User: The target is a DUF1905 domain-containing protein from Chloroflexota.

Target sequence: MSTTVEKTFVATVQIEGSFIFVALPFSPRQIWGARPRYRVAGTINGIPVSGTLGALQQDYFLRLSKAWLRDSGIEPGTHVTVQLTVISSDT

Starting nanobody, numbered sequentially along the chain: QVQLQESGGGLEQAGDSLRLSCAASGLISDDDADGWFRQAPGKEREFVAYILTNNDFAYYTNSVKGRFTISRDNAKNTVYLQMNSLKPEDTAVYYCARSDLFSASSFADRFKYWGQGTQVTVSS

Predicted complex (target, then binder):
């Protein structure tokens, strides 16, 4: 089924060097179908977020900015609740 | 160029409901979102809710979940905020805003167009 779906999941805010991200614990292809890119929007712990998913060897992640993390008050390494859906604009 | 105008603010009692409207003019993109922010006296402006322009998914700050509902009427190019079970803590100037979701790194900086605000006052 290719109907647009919102996903809610638990993730950890991770930092590796200058790279701040949350990893998706599922395949976006399985949930939202194959797309040239996954542009997503939603919240992390009720804090608004959006971006284009990055990919590495079929694993997907949402990069976060340093400013976003600072303003969020979230401690890296803790569990957060993420809500995301894909934006249907496929350009 | 997008222009936004809020209406519907007023003085309410705790427990009451109020609906805010935001009339928009200008272009709408699938990459846009419409949102509501609020600023109480002496506090920073805070996120309340946003709704995606390309579908009906909406997102809320934790303190308003279950009480506030954002919606959009695309034919009228108008966004609504239905505020139920109002509390004195909801007292603020409410601003509607429009964003390009992918143009900047900070979510707040992505909201480029703002209305002038409408006052909501909730007495106990």

Advisor: All structures and binding outcomes here are computational estimates, and none has been measured.

User: The binder's Y50 hydrogen-bonds to the target's G42 and V49 backbone and rests on G42 and P48. Its F57 covers target T4, E6 and T85. Are Y50V and F57I predicted to make it stickier?

Advisor: No, less sticky, so the starting design remains the incumbent. The variant has no reliable pose, but losing two broad rings and a hydroxyl plausibly leaves these surfaces uncovered.

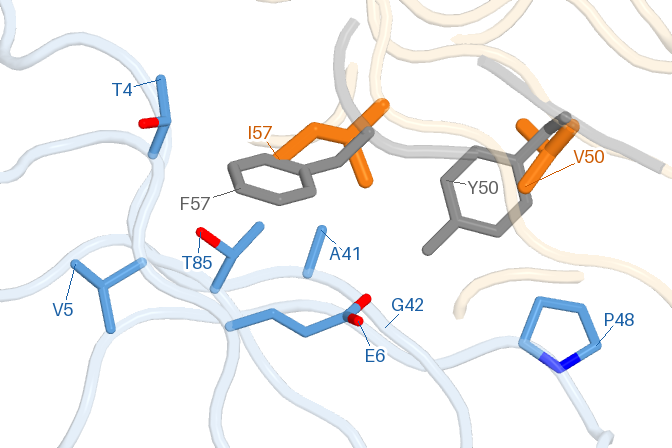
F57I and Y50V near target T4, E6, G42 and P48, with old side chains gray, new ones orange and target residues blue. Only one of the repeated predictions is pictured each time, with dashes for its possible hydrogen bonds; a bond that most other predictions lack is treated as absent in the text.

User: In CDR2, L52 sits against target A41 and I87. Up, down or flat: predicted binding after L52Y with Y50F?

Advisor: Sharply down, and the placement is uncertain. Phenylalanine lacks Y50's hydrogen-bonding hydroxyl, while tyrosine may be too bulky at 52. Either could be responsible.

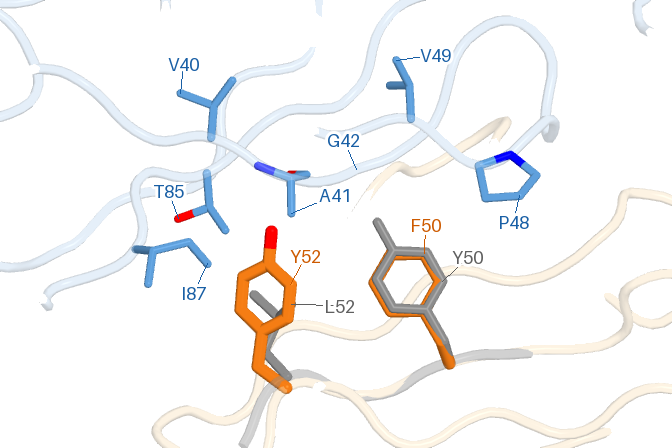
Y50F and L52Y overlaid on the incumbent's pose, near target A41, G42, P48 and I87.

User: In CDR3, F107 lies on target P48 and V49. Does F107P, with L52H, leave predicted affinity intact?

Advisor: No, it drops steeply, and no dependable pose emerges. Proline removes the aromatic face and constrains the loop, and histidine brings polarity to a nonpolar contact, so both are suspects.

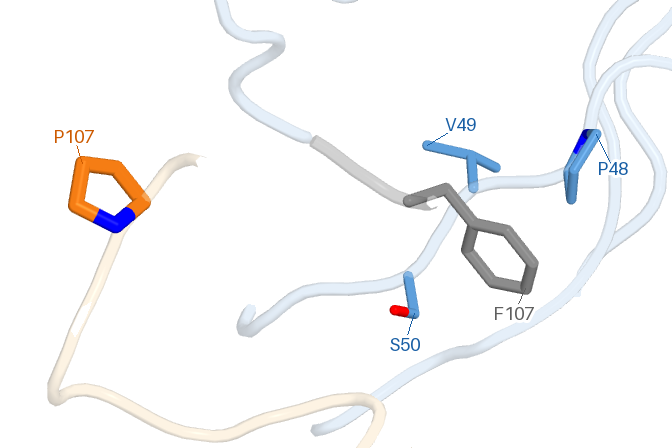
F107P overlaid on the incumbent's pose, beside target P48, V49 and S50.

User: The binder's F102 spans target R39, S50, G51 and I87. What happens to modelled binding with F102L and Y50F?

Advisor: It gets much weaker. Without a trustworthy pose I can only infer why: Y50's hydroxyl is missing again, and leucine offers less flat surface than phenylalanine.

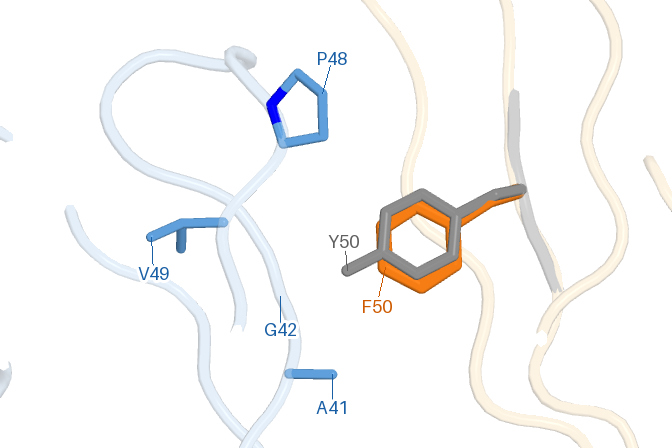
Y50F overlaid on the incumbent's pose, near target G42, P48 and V49.

User: Would F102Y and F107H, at the rings touching target G51 and P48 respectively, be expected to make the binder stickier?

Advisor: No, far less sticky, with no clear docking position. Both mutations keep a ring but add polarity, which may be costly to bury.

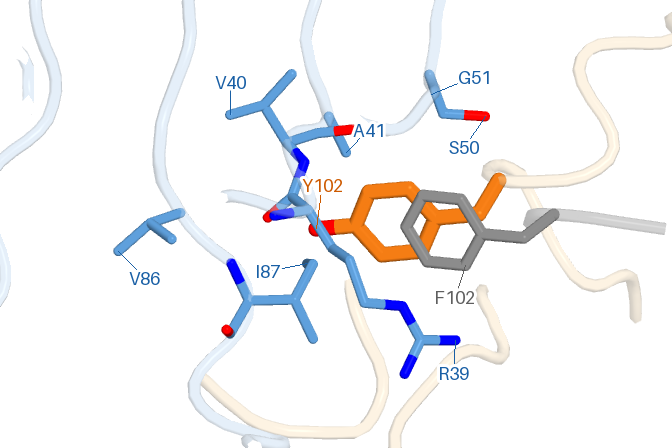
F102Y overlaid on the incumbent's pose, among target R39, S50, G51 and I87.

User: The binder's Y59 hydrogen-bonds to target E6 and the A41 backbone, and also touches G42, T43 and Q83. Is computed binding up, down or flat after Y59H with F57N?

Advisor: Far down. The pose is unresolved, though shrinking both neighbouring aromatics probably strips much of CDR2's cover from the target around E6.

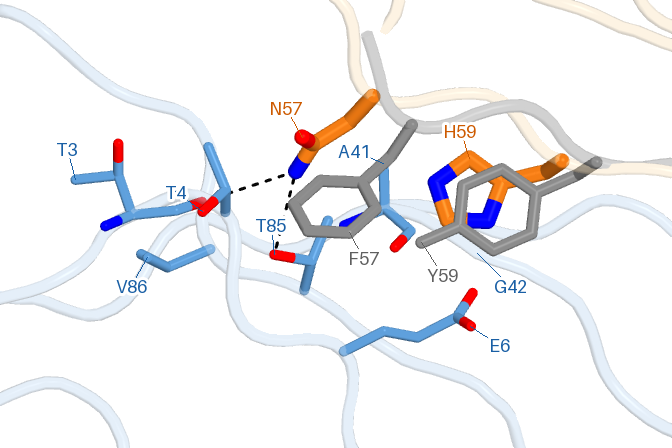
Y59H and F57N near target T4, E6, G42 and T85.

User: The backbone of binder L101 hydrogen-bonds to target S50. Does predicted affinity survive L101F together with F57H and Y59N?

Advisor: No, it falls heavily, and this variant cannot be placed reliably either. Phenylalanine could in principle keep a backbone bond, so I suspect the two CDR2 mutations more, though nothing separates the three.

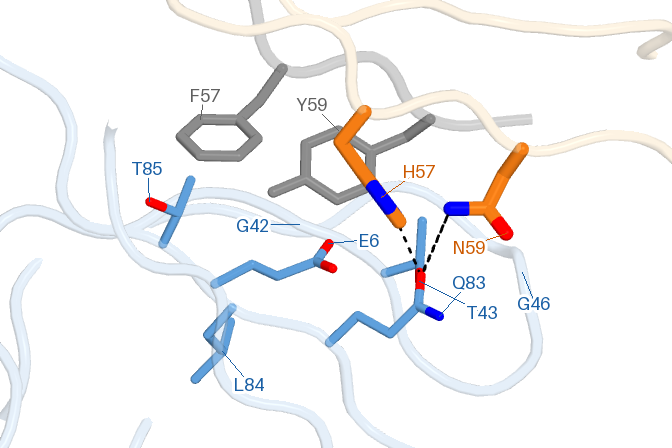
Y59N and F57H near target E6, G42, T43 and T85.

User: The binder's R110 hydrogen-bonds to target S50, close to where F107 meets P48 and V49. What do the predictions make of F107W and R110W?

Advisor: Binding improves, and this variant becomes the incumbent. W107 reaches across target I47, P48, W68 and D71, while W110 covers P48, V49 and S50. The binder's S106 now also touches target A67 and W68 and hydrogen-bonds to D71. The larger rings seem to extend the interface onto the target's helix, outweighing arginine's lost bonds, though the credit belongs to the pair.

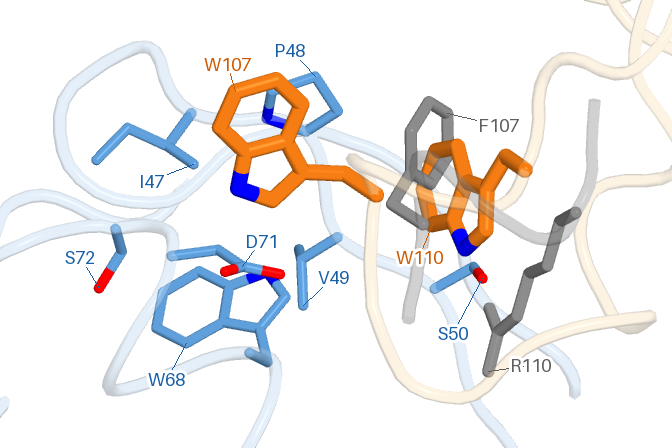
F107W and R110W against target I47, P48, V49, S50, W68 and D71.

User: In that incumbent, N54 only grazes target S88, and D30 and S99 make no lasting contact. Do D30E, N54V and S99G make the modelled binder stickier?

Advisor: Yes, much stickier, and all three carry forward. V54 settles against target I87, a natural nonpolar pairing. E30 brushes R39, I87 and S88, and G99 stays out of contact. These modest changes do not fully explain so large a gain.

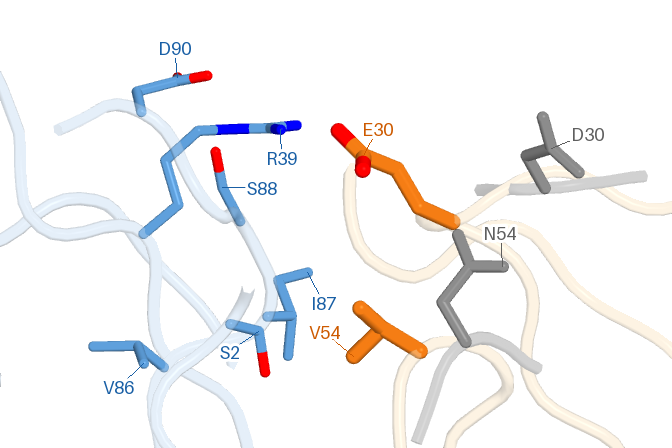
N54V and D30E near target R39, I87 and S88.

User: Next come F102L and W110L, at the rings over target R39 and G51 and over P48 to S50. Is predicted binding up, down or flat?

Advisor: Down by a lot. L102 touches only target R39, adding a backbone hydrogen bond there, and L110 just skims P48 and S50. The salt bridge from binder D31 to target R39 also disappears. Leucine is hydrophobic, but these shallow surfaces appear to need more breadth.

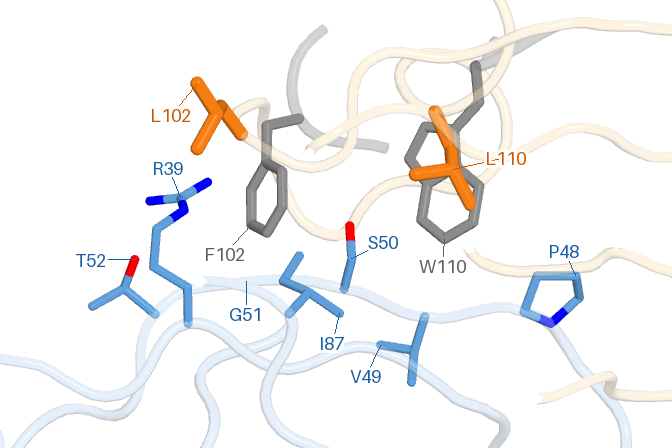
F102L and W110L beside target R39, P48, S50 and G51.

User: Y59 still hydrogen-bonds to target E6, and the backbone of binder S105 bonds to target S65. Do Y59T and S105Q preserve expected affinity?

Advisor: Yes, it is about the same, and the incumbent stays. T59 gives up E6 but touches target G42 and T43 and hydrogen-bonds to T43 and Q83. Q105 makes no consistent contact. Other contacts shift too, so gains may offset losses. Position 59 can evidently do without a ring, at least while F57 remains.

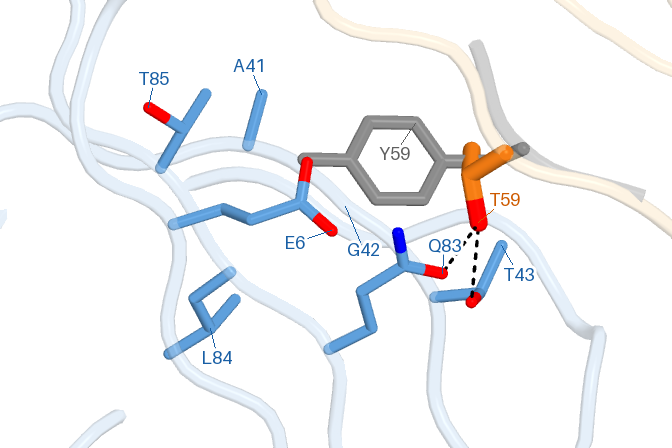
Y59T near target E6, G42, T43 and Q83.

User: L52 now touches target I87, F57 covers T4, V5 and T85, and L101 keeps its backbone bond to S50. How does modelled binding respond to L52V, F57L and L101T?

Advisor: It weakens greatly. V52 and T101 retain those contacts, but L57 holds only target T85. Farther away, W107 loses W68 and D71. The missing ring at 57 is a plausible cause, although the other mutations may have shifted the loops.

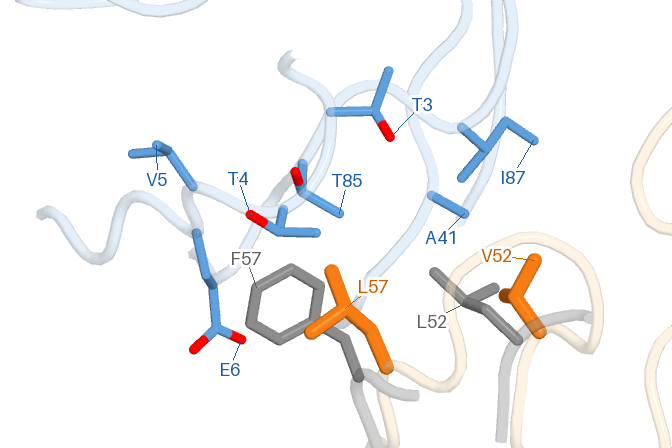
F57L and L52V near target T4, V5, T85 and I87.

User: Y50 lies on target G42 and P48, and F102 on the stretch around G51. Are Y50W and F102Y predicted to add stickiness?

Advisor: No, the binder is far less sticky and has no credible pose. Tryptophan may not fit where tyrosine bonds to the G42 backbone, and the added hydroxyl at 102 may also be unwelcome.

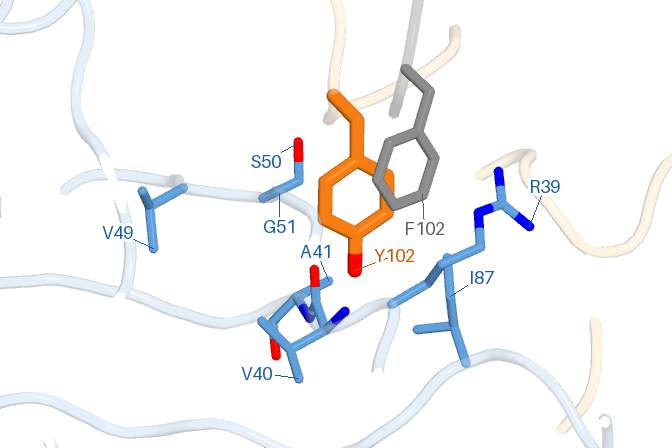
F102Y overlaid on the incumbent's pose, near target R39, V40, G51 and I87.

User: The binder's A58 only brushes target E6, and S105 has its backbone bond to S65. Up, down or flat in the predictions after A58G and S105D?

Advisor: Up, making this the new incumbent. D105 keeps the backbone bond and also nestles against target S65, while G58 makes no regular contact. The binder's E30 gains a hydrogen bond to the target's S89 backbone. A snugger CDR3 or a more flexible CDR2 could explain the improvement.

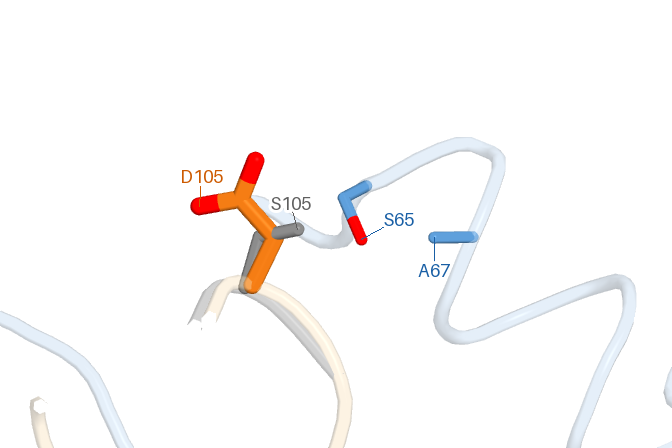
S105D beside target S65 and A67.

User: F57 now covers target T4, V5, E6 and T85, and D105 rests on S65. Is computed affinity intact after F57V and D105S?

Advisor: No, it drops. V57 hardly reaches target E6 and loses the rest. S105 still hydrogen-bonds to S65, but E30 loses its bond to the S89 backbone. Valine looks too short for this patch, though undoing the aspartate may contribute.

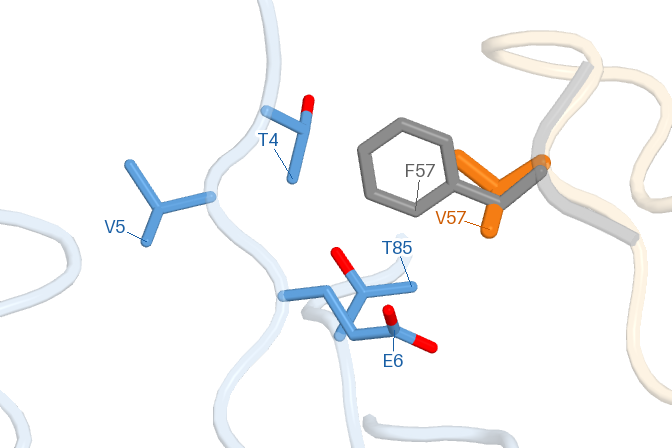
F57V near target T4, V5, E6 and T85.

User: The binder's A104 has no stable target contact, and D109 sits near the like-charged target D71. What is expected from A104S and D109G?

Advisor: Binding is roughly unchanged, so neither is kept. Neither new residue engages the target. Removing the like charge brings no evident benefit, perhaps because water already screens it.

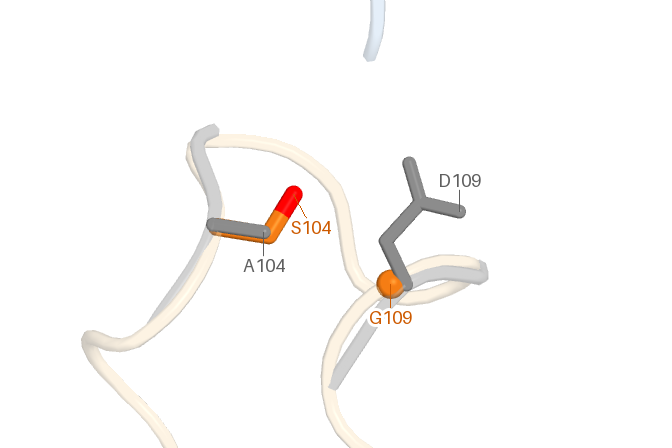
D109G and A104S, with no target residue close enough to draw.

User: E30 now forms a salt bridge with target R39 and hydrogen-bonds to S89. S106 touches A67 and W68 and bonds to D71, and W110 covers P48 to S50. Do E30R, S106I and W110Y make for a stickier binder in the predictions?

Advisor: No, a far less sticky one. R30 only skirts target I87 to S89, I106 keeps just A67, and Y110 keeps just S50, with a hydrogen bond. W107 also loses W68 and D71. Charge reversal beside R39, a lost hydroxyl and a smaller ring could each hurt.

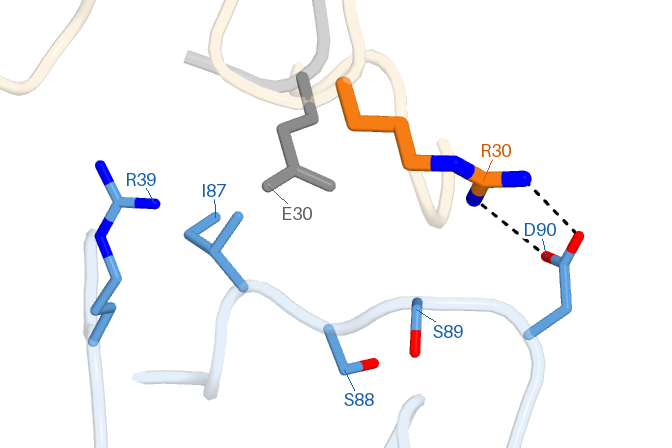
E30R near target R39, I87, S88 and S89.

User: With F102 around target G51, D105 against S65 and W110 over P48 to S50, is modelled binding up, down or flat after F102Y, D105E and W110Y?

Advisor: Markedly down. Y102 retains phenylalanine's contacts and adds a hydrogen bond to the target's V40 backbone. However, E105 keeps only its backbone bond, and Y110 touches P48 and bonds to S50 but loses V49. Binder Y59 also loses its bond to target E6. An extra hydrogen bond apparently cannot make up for a looser fit elsewhere.

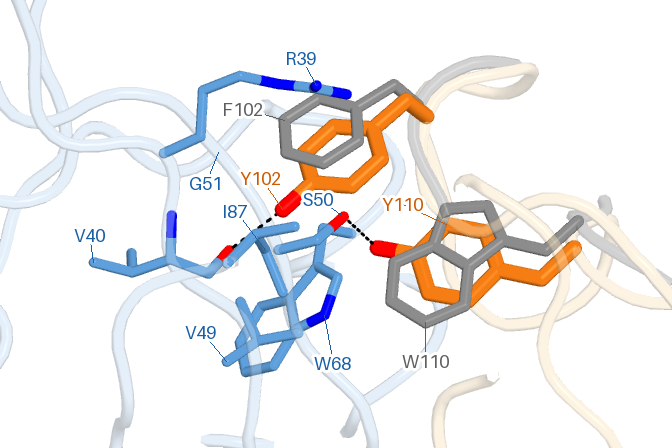
F102Y and W110Y near target R39, V40, V49, S50 and G51.

User: Which design comes out best overall?

Advisor: The incumbent carrying D30E, N54V, A58G, S99G, S105D, F107W and R110W. It is predicted to bind far better than the start, with a confidently modelled interface.

Its sequence: QVQLQESGGGLEQAGDSLRLSCAASGLISEDDADGWFRQAPGKEREFVAYILTVNDFGYYTNSVKGRFTISRDNAKNTVYLQMNSLKPEDTAVYYCARGDLFSADSWADWFKYWGQGTQVTVSS

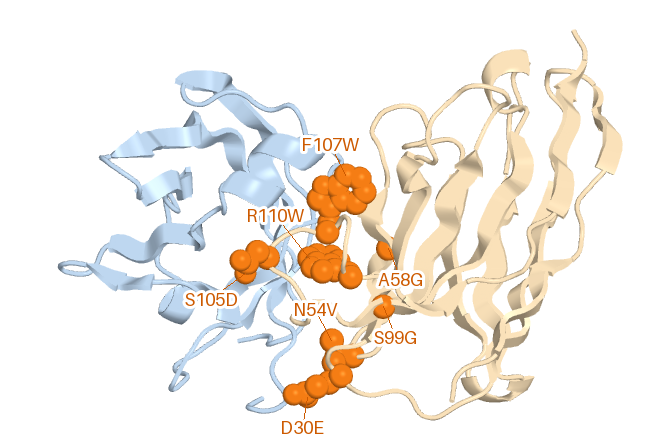
The final complex, with the target pale blue, the binder pale orange and side chains that differ from the start as orange spheres.

User: What does this target want from a binder?

Advisor: The predictions favor broad aromatic side chains over its exposed surface: Y50 on target G42 and P48, F57 on T4 to E6 and T85, F102 around G51, and tryptophans at 107 and 110 spanning I47 to S50 and reaching W68. They also favor aliphatic residues at 52 and 54 against target I87, acidic ones at 30 and 31 beside R39, a small hydrogen-bonding residue at 106 facing D71, and aspartate at 105 by S65. Position 59 appears to accept tyrosine or threonine, both able to hydrogen-bond, while 104 and 109 seem tolerant.

Mutations always came in groups, so individual preferences are inferences. With that caveat, the predictions argue against replacing Y50, shrinking F57 or W110, putting leucine or tyrosine at 102, using proline or histidine at 107, and placing a positive charge next to the target's R39.